# Substitutions in a nanobody designed against Spiroplasma dephospho-CoA kinase

The starting design was a 121-residue nanobody set against strands and neighbouring loops and helices of Spiroplasma dephospho-CoA kinase. All structures and effects on binding described here were computed, not measured.

Target sequence: MKIIGVSGFIGSGKSTMLEHLSENPRIKVIEADKISKYVIYNKKILNFLKKFIPNSIENEKIERTVLRSELFNNHKLNEKFTKVAWPLISKEINLLIKKEINSDLIFVEAAVISGIKVKFDKTILLVKDNSQRIDRVRNRDNRDLKEIDSITEFQFKKLRKYKFDYILENNSDKQSFFKSIDDLIEKIKSED

Starting nanobody: QVQLVESGGGLVQPGGSLRLSCAASGFNFSSSIMYWVRQPPGKGLEWVSGIVISYDLKIYADSVEGRFTIIRDNDKKMVYLQMTSLKTEDTAVYYCAKGNLINRGNADLYEGQGTQVTVSS

Here is the predicted structure of the unmutated complex.
């Protein structure tokens, strides 16, 4: 069983890739964002929010939209938060990996895989043409260009020094993209 | 029709510098992934450096990191490899390549005849 890390810039098509992967019963997909939804209620994280981002929390209930905005508008605060949150998220992901017994591959996806404390056998960066990626996010999420640029800069700062094993392009039609994913899977399975 | 033309090779002394050029045509350069591979004498191809053009995202083989810089020029549709602190083990034919996947050691999509770099006292 091999553990594969996946990151991609906002709007690069990660959800489409993960949906395709999930169709294979021998592939397990773990999304760090889904894990974070319940891990952020850990006492260490709640205490951090009460101290440093009190407007994101009321009666131990987290306002996720406020939290997201505060973290993307303040890079130093985001770094402090990730130092608390990512070890806890990583611990949960490693427990899920340890429990998995029926898969040939486990894919772990995160916006910034470089912060996840998991031993990956291989790592993939998903990329898409900048203009197409930005148009996709604007149409899908109704976000302005300044917010998209801020998120992209954050991901770039964190990912630019990370040594990915593969870079996968999503600039073609959906069928060509799925074939590229399938070809990469077969290559990874055939490697020792 | 995709065309990649390498140039700028030559003979240099150890510790020297050289800049390779790759002229690209026949495809959407700004949305491409471009890379340099090399073939040392009597050896197979090895991956050197790559760039995701649209992001200016640069990656390097461990053997060249800190010594080589890959550079894009979108207006001229050029990719450069600025080489410094050259060593005798950098002696190879260098090829420019375009492709959908970057793997350290993947050279399936390179084009042209390459350019010779010889590092020798």
């Amino acid at each position: 069983m091999k553990i594969i890390g996946v990151s991609g810039f906002i709007g690069s098509g990660k959800s489409t890739m993960l949906e395709h992967l999930s169709e294979n019963p021998r592939i397990k997909v773990i999304e760090a964002d889904k894990i974070s939804k319940y891990v952020i209620y850990n006492k260490k994280i709640l205490n951090f929010l009460k101290k440093f981002i009190p407007n994101s929390i009321e009666n131990e209930k987290i306002e996720r939209t406020v939290l997201r905005s505060e973290l993307f508008n303040n890079h130093k605060l985001n770094e402090k938060f990730t130092k608390v949150a990512w070890p806890l998220i990583s611990k949960e992901i490693n427990l899920l990996i340890k429990k998995e017994i029926n898969s040939d591959l486990i894919f772990v996806e995160a916006a910034v895989i470089s912060g996840i404390k998991v031993k990956f056998d291989k790592t993939i960066l998903l990329v898409k043409d900048n203009s197409q990626r930005i148009d996709r996010v604007r149409n899908r999420d109704n976000r302005d260009l300044k917010e998209i640029d801020s998120i992209t800069e954050f991901q770039f700062k964190k990912l630019r020094k990370y040594k990915f094993d593969y870079i996968l392009e999503n600039n073609s039609d959906k069928q060509s993209f799925f074939k590229s994913i399938d070809d990469l899977i077969e290559k990874i399975k055939s490697e020792d | 029709q995709v065309q990649l033309v390498e140039s700028g090779g030559g003979l240099v002394q150890p510790g020297g510098s050289l800049r390779l050029s790759c002229a690209a045509s026949g495809f959407n350069f700004s949305s491409s992934i471009m890379y340099w591979v090399r073939q040392p004498p009597g050896k197979g191809l090895e991956w050197v450096s790559g760039i995701v053009i649209s992001y200016d995202l640069k990656i390097y083989a461990d053997s060249v990191e800190g010594r080589f810089t890959i550079i894009r020029d979108n207006d001229k549709k050029m990719v450069y490899l600025q080489m410094t602190s050259l060593k005798t083990e950098d002696t190879a034919v260098y090829y420019c390549a375009k492709g959908n996947l970057i793997n350290r050691g993947n050279a399936d999509l390179y084009e042209g005849q390459g350019t010779q770099v010889t590092v020798s006292s």

Numbering runs sequentially along each chain and follows no antibody scheme. Binder Ile33, Val52, Ile59 and Ile102 gathered around Ile167, on a target strand. In the second binding loop (CDR2), Tyr55 lay against target Phe9, Val127 and Asn130, while CDR3 reached target Tyr166, Leu168 and Lys187. Binder Asp62 and Glu65 formed salt bridges with target Lys163.

1. The variant combining G105R and D108S in CDR3 had higher predicted affinity than the starting design. Neither position held a steady target contact before or after, so the contacts did not explain the gain, and neither substitution could be credited alone. Both were carried forward.

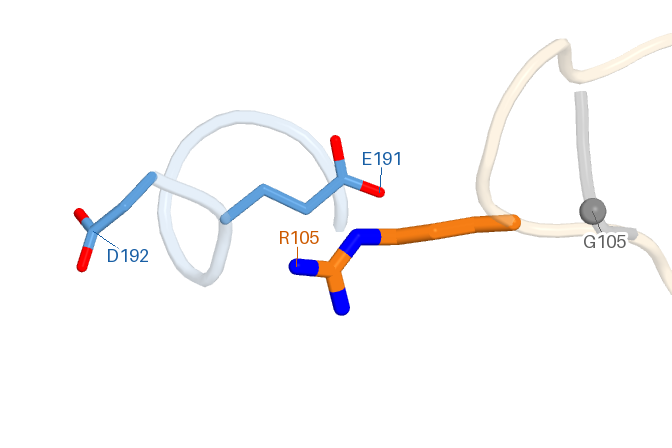
G105R is shown with the old side chain in gray, the new one in orange, and target Glu191 and Asp192 in blue. Each close-up shows one of several predicted models, with close polar atoms joined by dashes; the text counts only contacts that most of the models share.

2. With N103D, the binder was expected to bind more tightly. In the best design so far, binder Asn103 only grazed target Asp165. The aspartate rested against target Tyr166 and formed a salt bridge with helical Lys187, which probably outweighed repulsion from nearby Glu191. The substitution was kept.

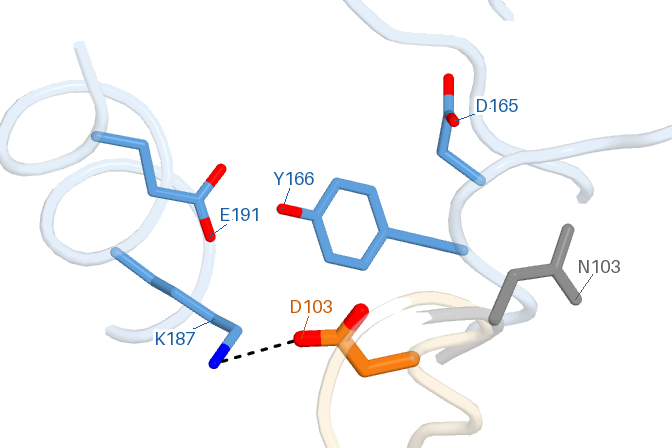
N103D is shown with target Asp165, Tyr166, Lys187 and Glu191, the old binder laid onto the new pose.

3. Y55A was a heavy loser for predicted binding. The CDR2 tyrosine had touched target Phe9, Val127, Lys128, Asn130 and Arg133 and hydrogen-bonded to the Lys128 backbone. Alanine, with only a methyl group, kept none of this. Binder Ser54 also lost a hydrogen bond to target Asn130, and new contacts from binder Ile53 evidently did not compensate. Tyrosine stayed.

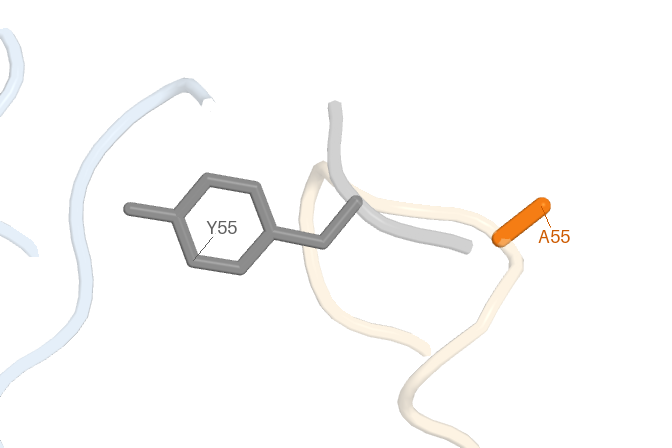
Y55A is shown with no target residue close enough to be drawn.

4. Once I33M was introduced in CDR1, the binder was predicted to bind far more tightly. Isoleucine had lain against target Val127 and Glu169, whereas methionine lay against Ile167 and Glu169. The longer, flexible side chain may have fitted this strand better, although binder Asn100 and Ile102 lost their packing against the same two residues. Met33 was carried forward.

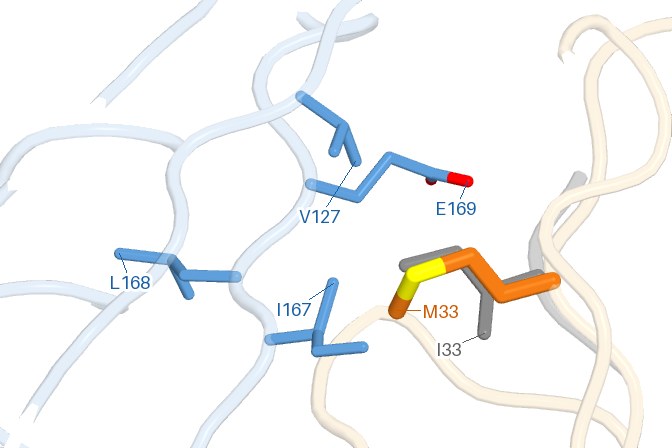
I33M is shown with target Val127, Ile167, Leu168 and Glu169.

5. With N106F applied in CDR3, modelled binding was reduced. Asparagine had brushed target Lys187 and Glu191, while phenylalanine found no steady partner by this charged patch. Binder Arg105 also lost a salt bridge that it had by then formed with target Asp165, which may have contributed. The variant was set aside.

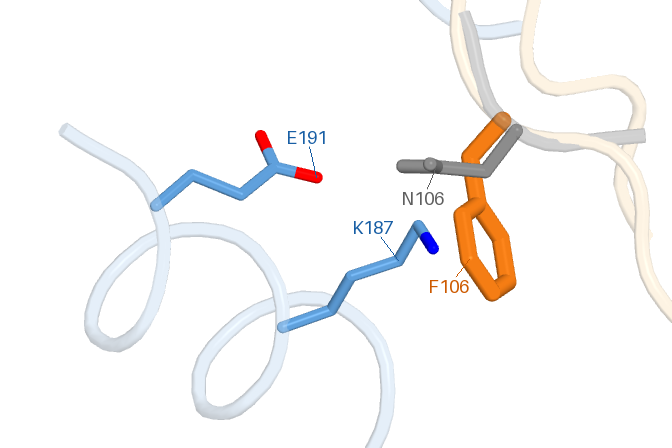
N106F is shown with target Lys187 and Glu191.

6. The R105S variant was expected to bind about as tightly as the best design so far. Serine gave up the salt bridge to target Asp165, but also removed a positive charge near target Lys122, which it only grazed. The two effects may have cancelled, and Arg105 remained in the binder.

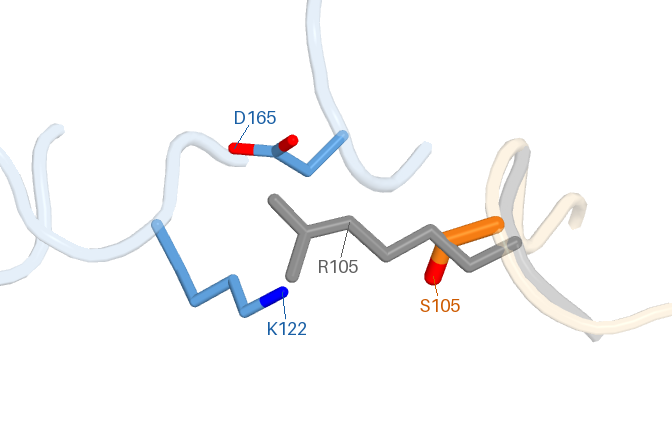
R105S is shown with target Lys122 and Asp165.

7. Variant V52Y had far lower predicted affinity and was dropped. The CDR2 valine had rested on target Val127. Tyrosine also reached target Lys128 and Glu169 and hydrogen-bonded to Asn171 and the Asp129 backbone. However, binder Ser54, Tyr55 and Leu57 lost contacts with target Asn130, Lys128 and Phe156, respectively, suggesting that the bulky ring displaced the rest of its loop.

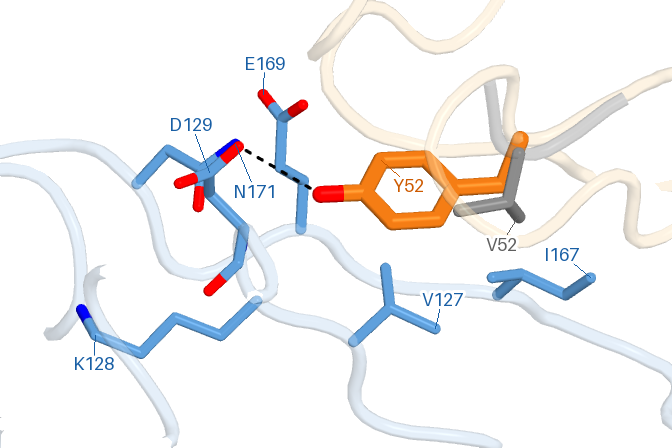
V52Y is shown with target Val127, Lys128, Asp129, Ile167, Glu169 and Asn171.

8. With R104Y, the binder was expected to bind much less tightly. Despite lying near the positive target Lys163, the CDR3 arginine had rested against target Asp165 and shared a backbone hydrogen bond with it. The variant could not be placed reliably, so the structural cause remained uncertain. Arginine was retained.

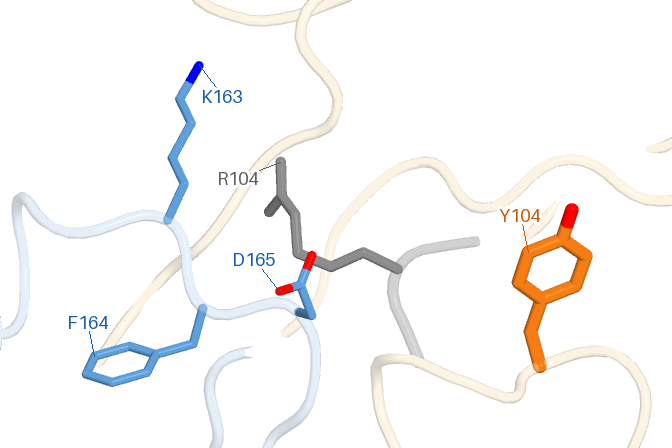
R104Y is shown with target Lys163, Phe164 and Asp165, the variant laid onto the earlier design's pose.

9. S31D was a loser for predicted binding. This CDR1 position still touched target Asp129 and kept its backbone hydrogen bond to target Asn171, but now set one carboxylate beside another. Repulsion probably outweighed a new contact between binder Met33 and target Val127. Serine stayed.

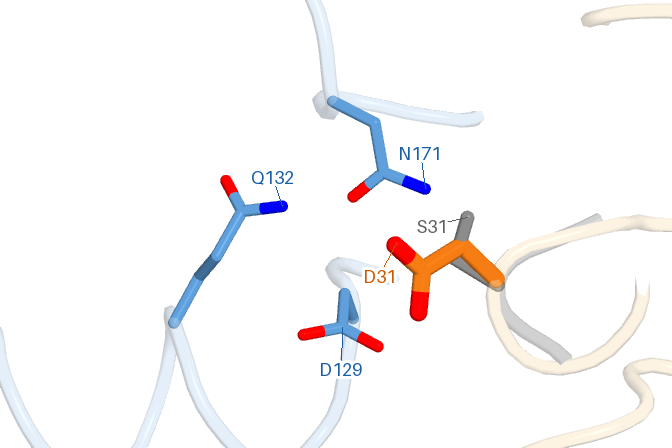
S31D is shown with target Asp129, Gln132 and Asn171.

10. Once Y55Q was introduced, the binder was predicted to bind far more loosely. Glutamine touched target Phe9 and Phe156 and hydrogen-bonded to Asn130, but lost tyrosine's contacts with Val127 and Lys128, including the backbone hydrogen bond. A flexible amide apparently could not replace the broad aromatic ring, and the variant was discarded.

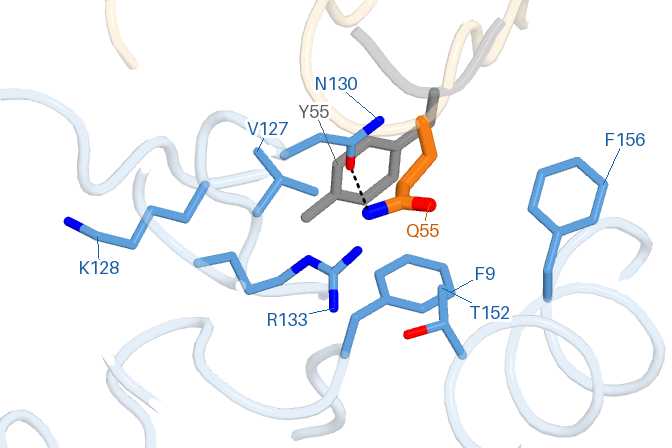
Y55Q is shown with target residues including Phe9, Val127, Lys128, Asn130 and Phe156.

11. With Y55N applied, computed binding was greatly reduced. The shorter amide touched only target Phe156, and binder Ser54 lost its hydrogen bond to the backbone of target Asn130. Like alanine and glutamine, asparagine seemed unable to combine tyrosine's packing with its reach to the target Lys128 backbone. It was not kept.

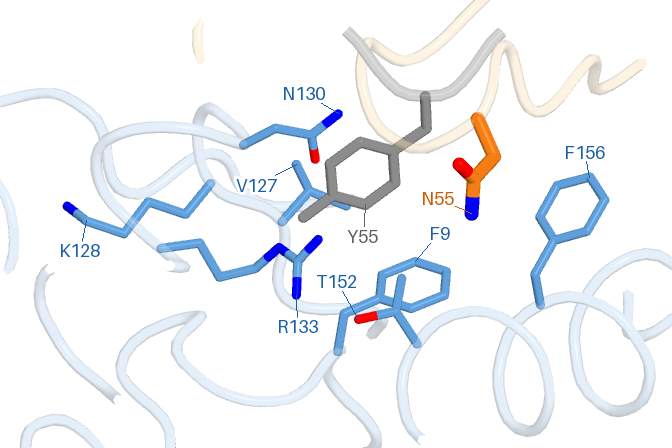
Y55N is shown with target residues including Phe9, Val127, Lys128, Asn130 and Phe156.

12. The variant combining R105P and N106D was expected to bind far more weakly than the best design so far. It replaced the residues that had paired with target Asp165 and brushed target Lys187 and Glu191, and it had no dependable modelled position. Proline may have constrained CDR3, or aspartate may have repelled target Glu191, but neither effect was isolated. Both were dropped.

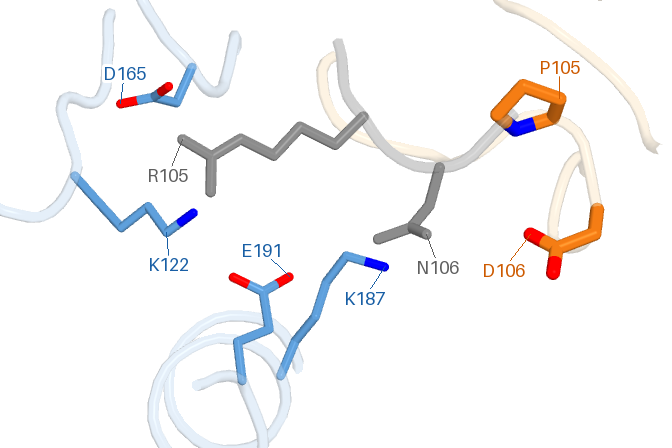
R105P and N106D are shown with target Lys122, Asp165, Lys187 and Glu191, the variant laid onto the earlier design's pose.

13. Variant N106E had lower predicted affinity. Glutamate turned a glancing contact with target Lys187 into a salt bridge, but sat near the like-charged target Glu191. As with N106F, binder Arg105 lost its bridge to target Asp165, suggesting that larger residues here disturbed the loop. Asparagine stayed.

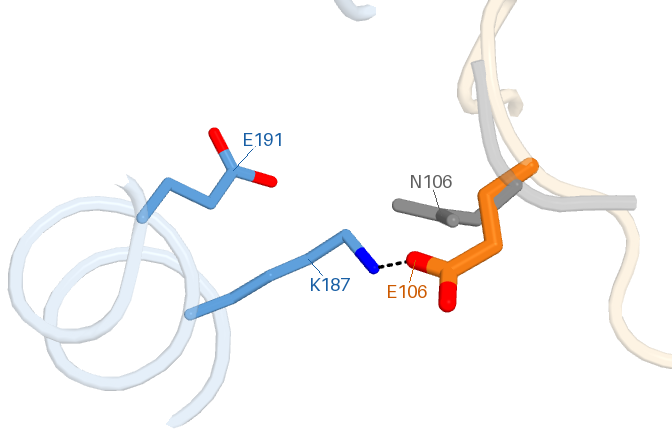
N106E is shown with target Lys187 and Glu191.

14. With V52T and I102M together, the binder was expected to bind much less tightly. Threonine lost valine's contact with target Val127 and only skimmed Ile167. Methionine kept the backbone hydrogen bond to target Ile167 and added packing there. Binder Tyr55 exchanged its packing on target Lys128 for Thr152 and Phe156, hinting at a shifted CDR2. Neither substitution could be blamed alone, and neither was kept.

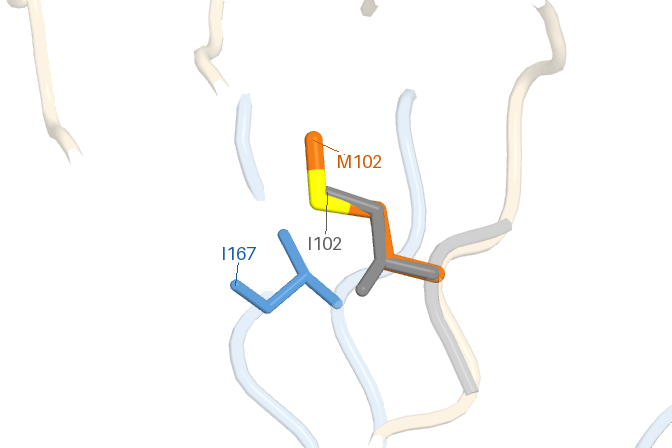
I102M is shown with target Ile167.

15. S31Y was a loser for predicted binding and was set aside. Like serine, tyrosine touched target Asp129 and made a backbone hydrogen bond to target Asn171, so the contacts did not explain the decline.

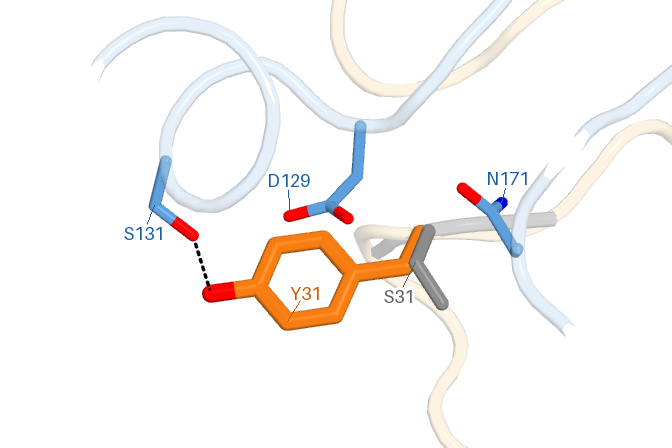
S31Y is shown with target Asp129, Ser131 and Asn171.

16. Once I102L was introduced in CDR3, the binder was predicted to bind more loosely. The backbone hydrogen bond to target Ile167 persisted, but binder Tyr55 lost contact with target Val127. Isoleucine's branching near the backbone may have better suited this strand-like pairing, and it was retained.

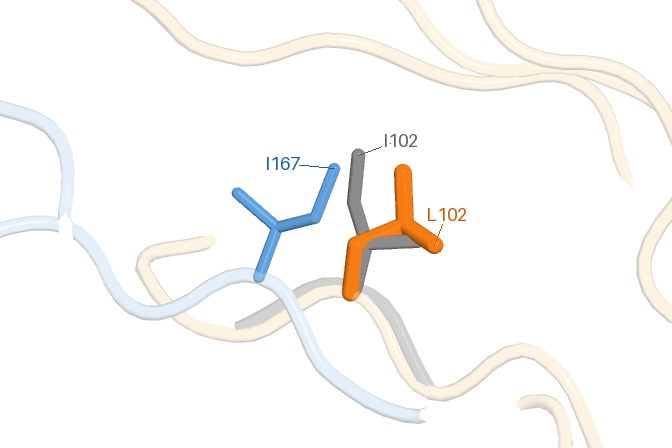
I102L is shown with target Ile167.

The best design overall was variant 4, carrying I33M, N103D, G105R and D108S. It was predicted to bind far better than the starting design, and its interface was modelled with confidence.

Final nanobody: QVQLVESGGGLVQPGGSLRLSCAASGFNFSSSMMYWVRQPPGKGLEWVSGIVISYDLKIYADSVEGRFTIIRDNDKKMVYLQMTSLKTEDTAVYYCAKGNLIDRRNASLYEGQGTQVTVSS

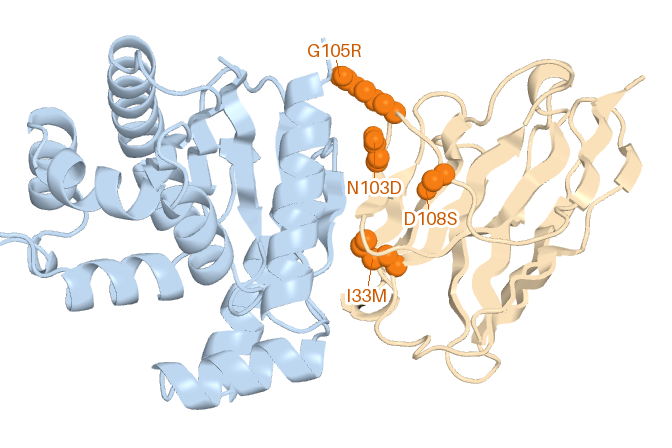
The final complex is shown with the target in pale blue, the binder in pale orange, and side chains that differ from the start as orange spheres.

Against this target, the predictions favored a CDR3 whose Asn100, Ile102 and Arg104 paired backbone to backbone with target Glu169, Ile167 and Asp165. Beside that pairing, they favored a flexible methionine at binder position 33 against target Ile167 and Glu169, and an aspartate at binder position 103 facing target Lys187. In CDR2, they favored compact, nonpolar Val52 on target Val127, and aromatic Tyr55 spanning target Phe9, Val127 and the Lys128 backbone. Packing by binder Leu57, Ile59 and Leu101, and salt bridges from binder Asp62 and Glu65 to target Lys163, rounded out the interface but were never varied.

Binder position 105 accepted either arginine or serine. The predictions disfavored small or amide side chains at binder position 55, tyrosine at 52 or 104, leucine at 102, and acidic or aromatic residues at 31 or 106. New hydrogen bonds or salt bridges did not improve predicted binding when neighbouring binder residues lost their own polar contacts.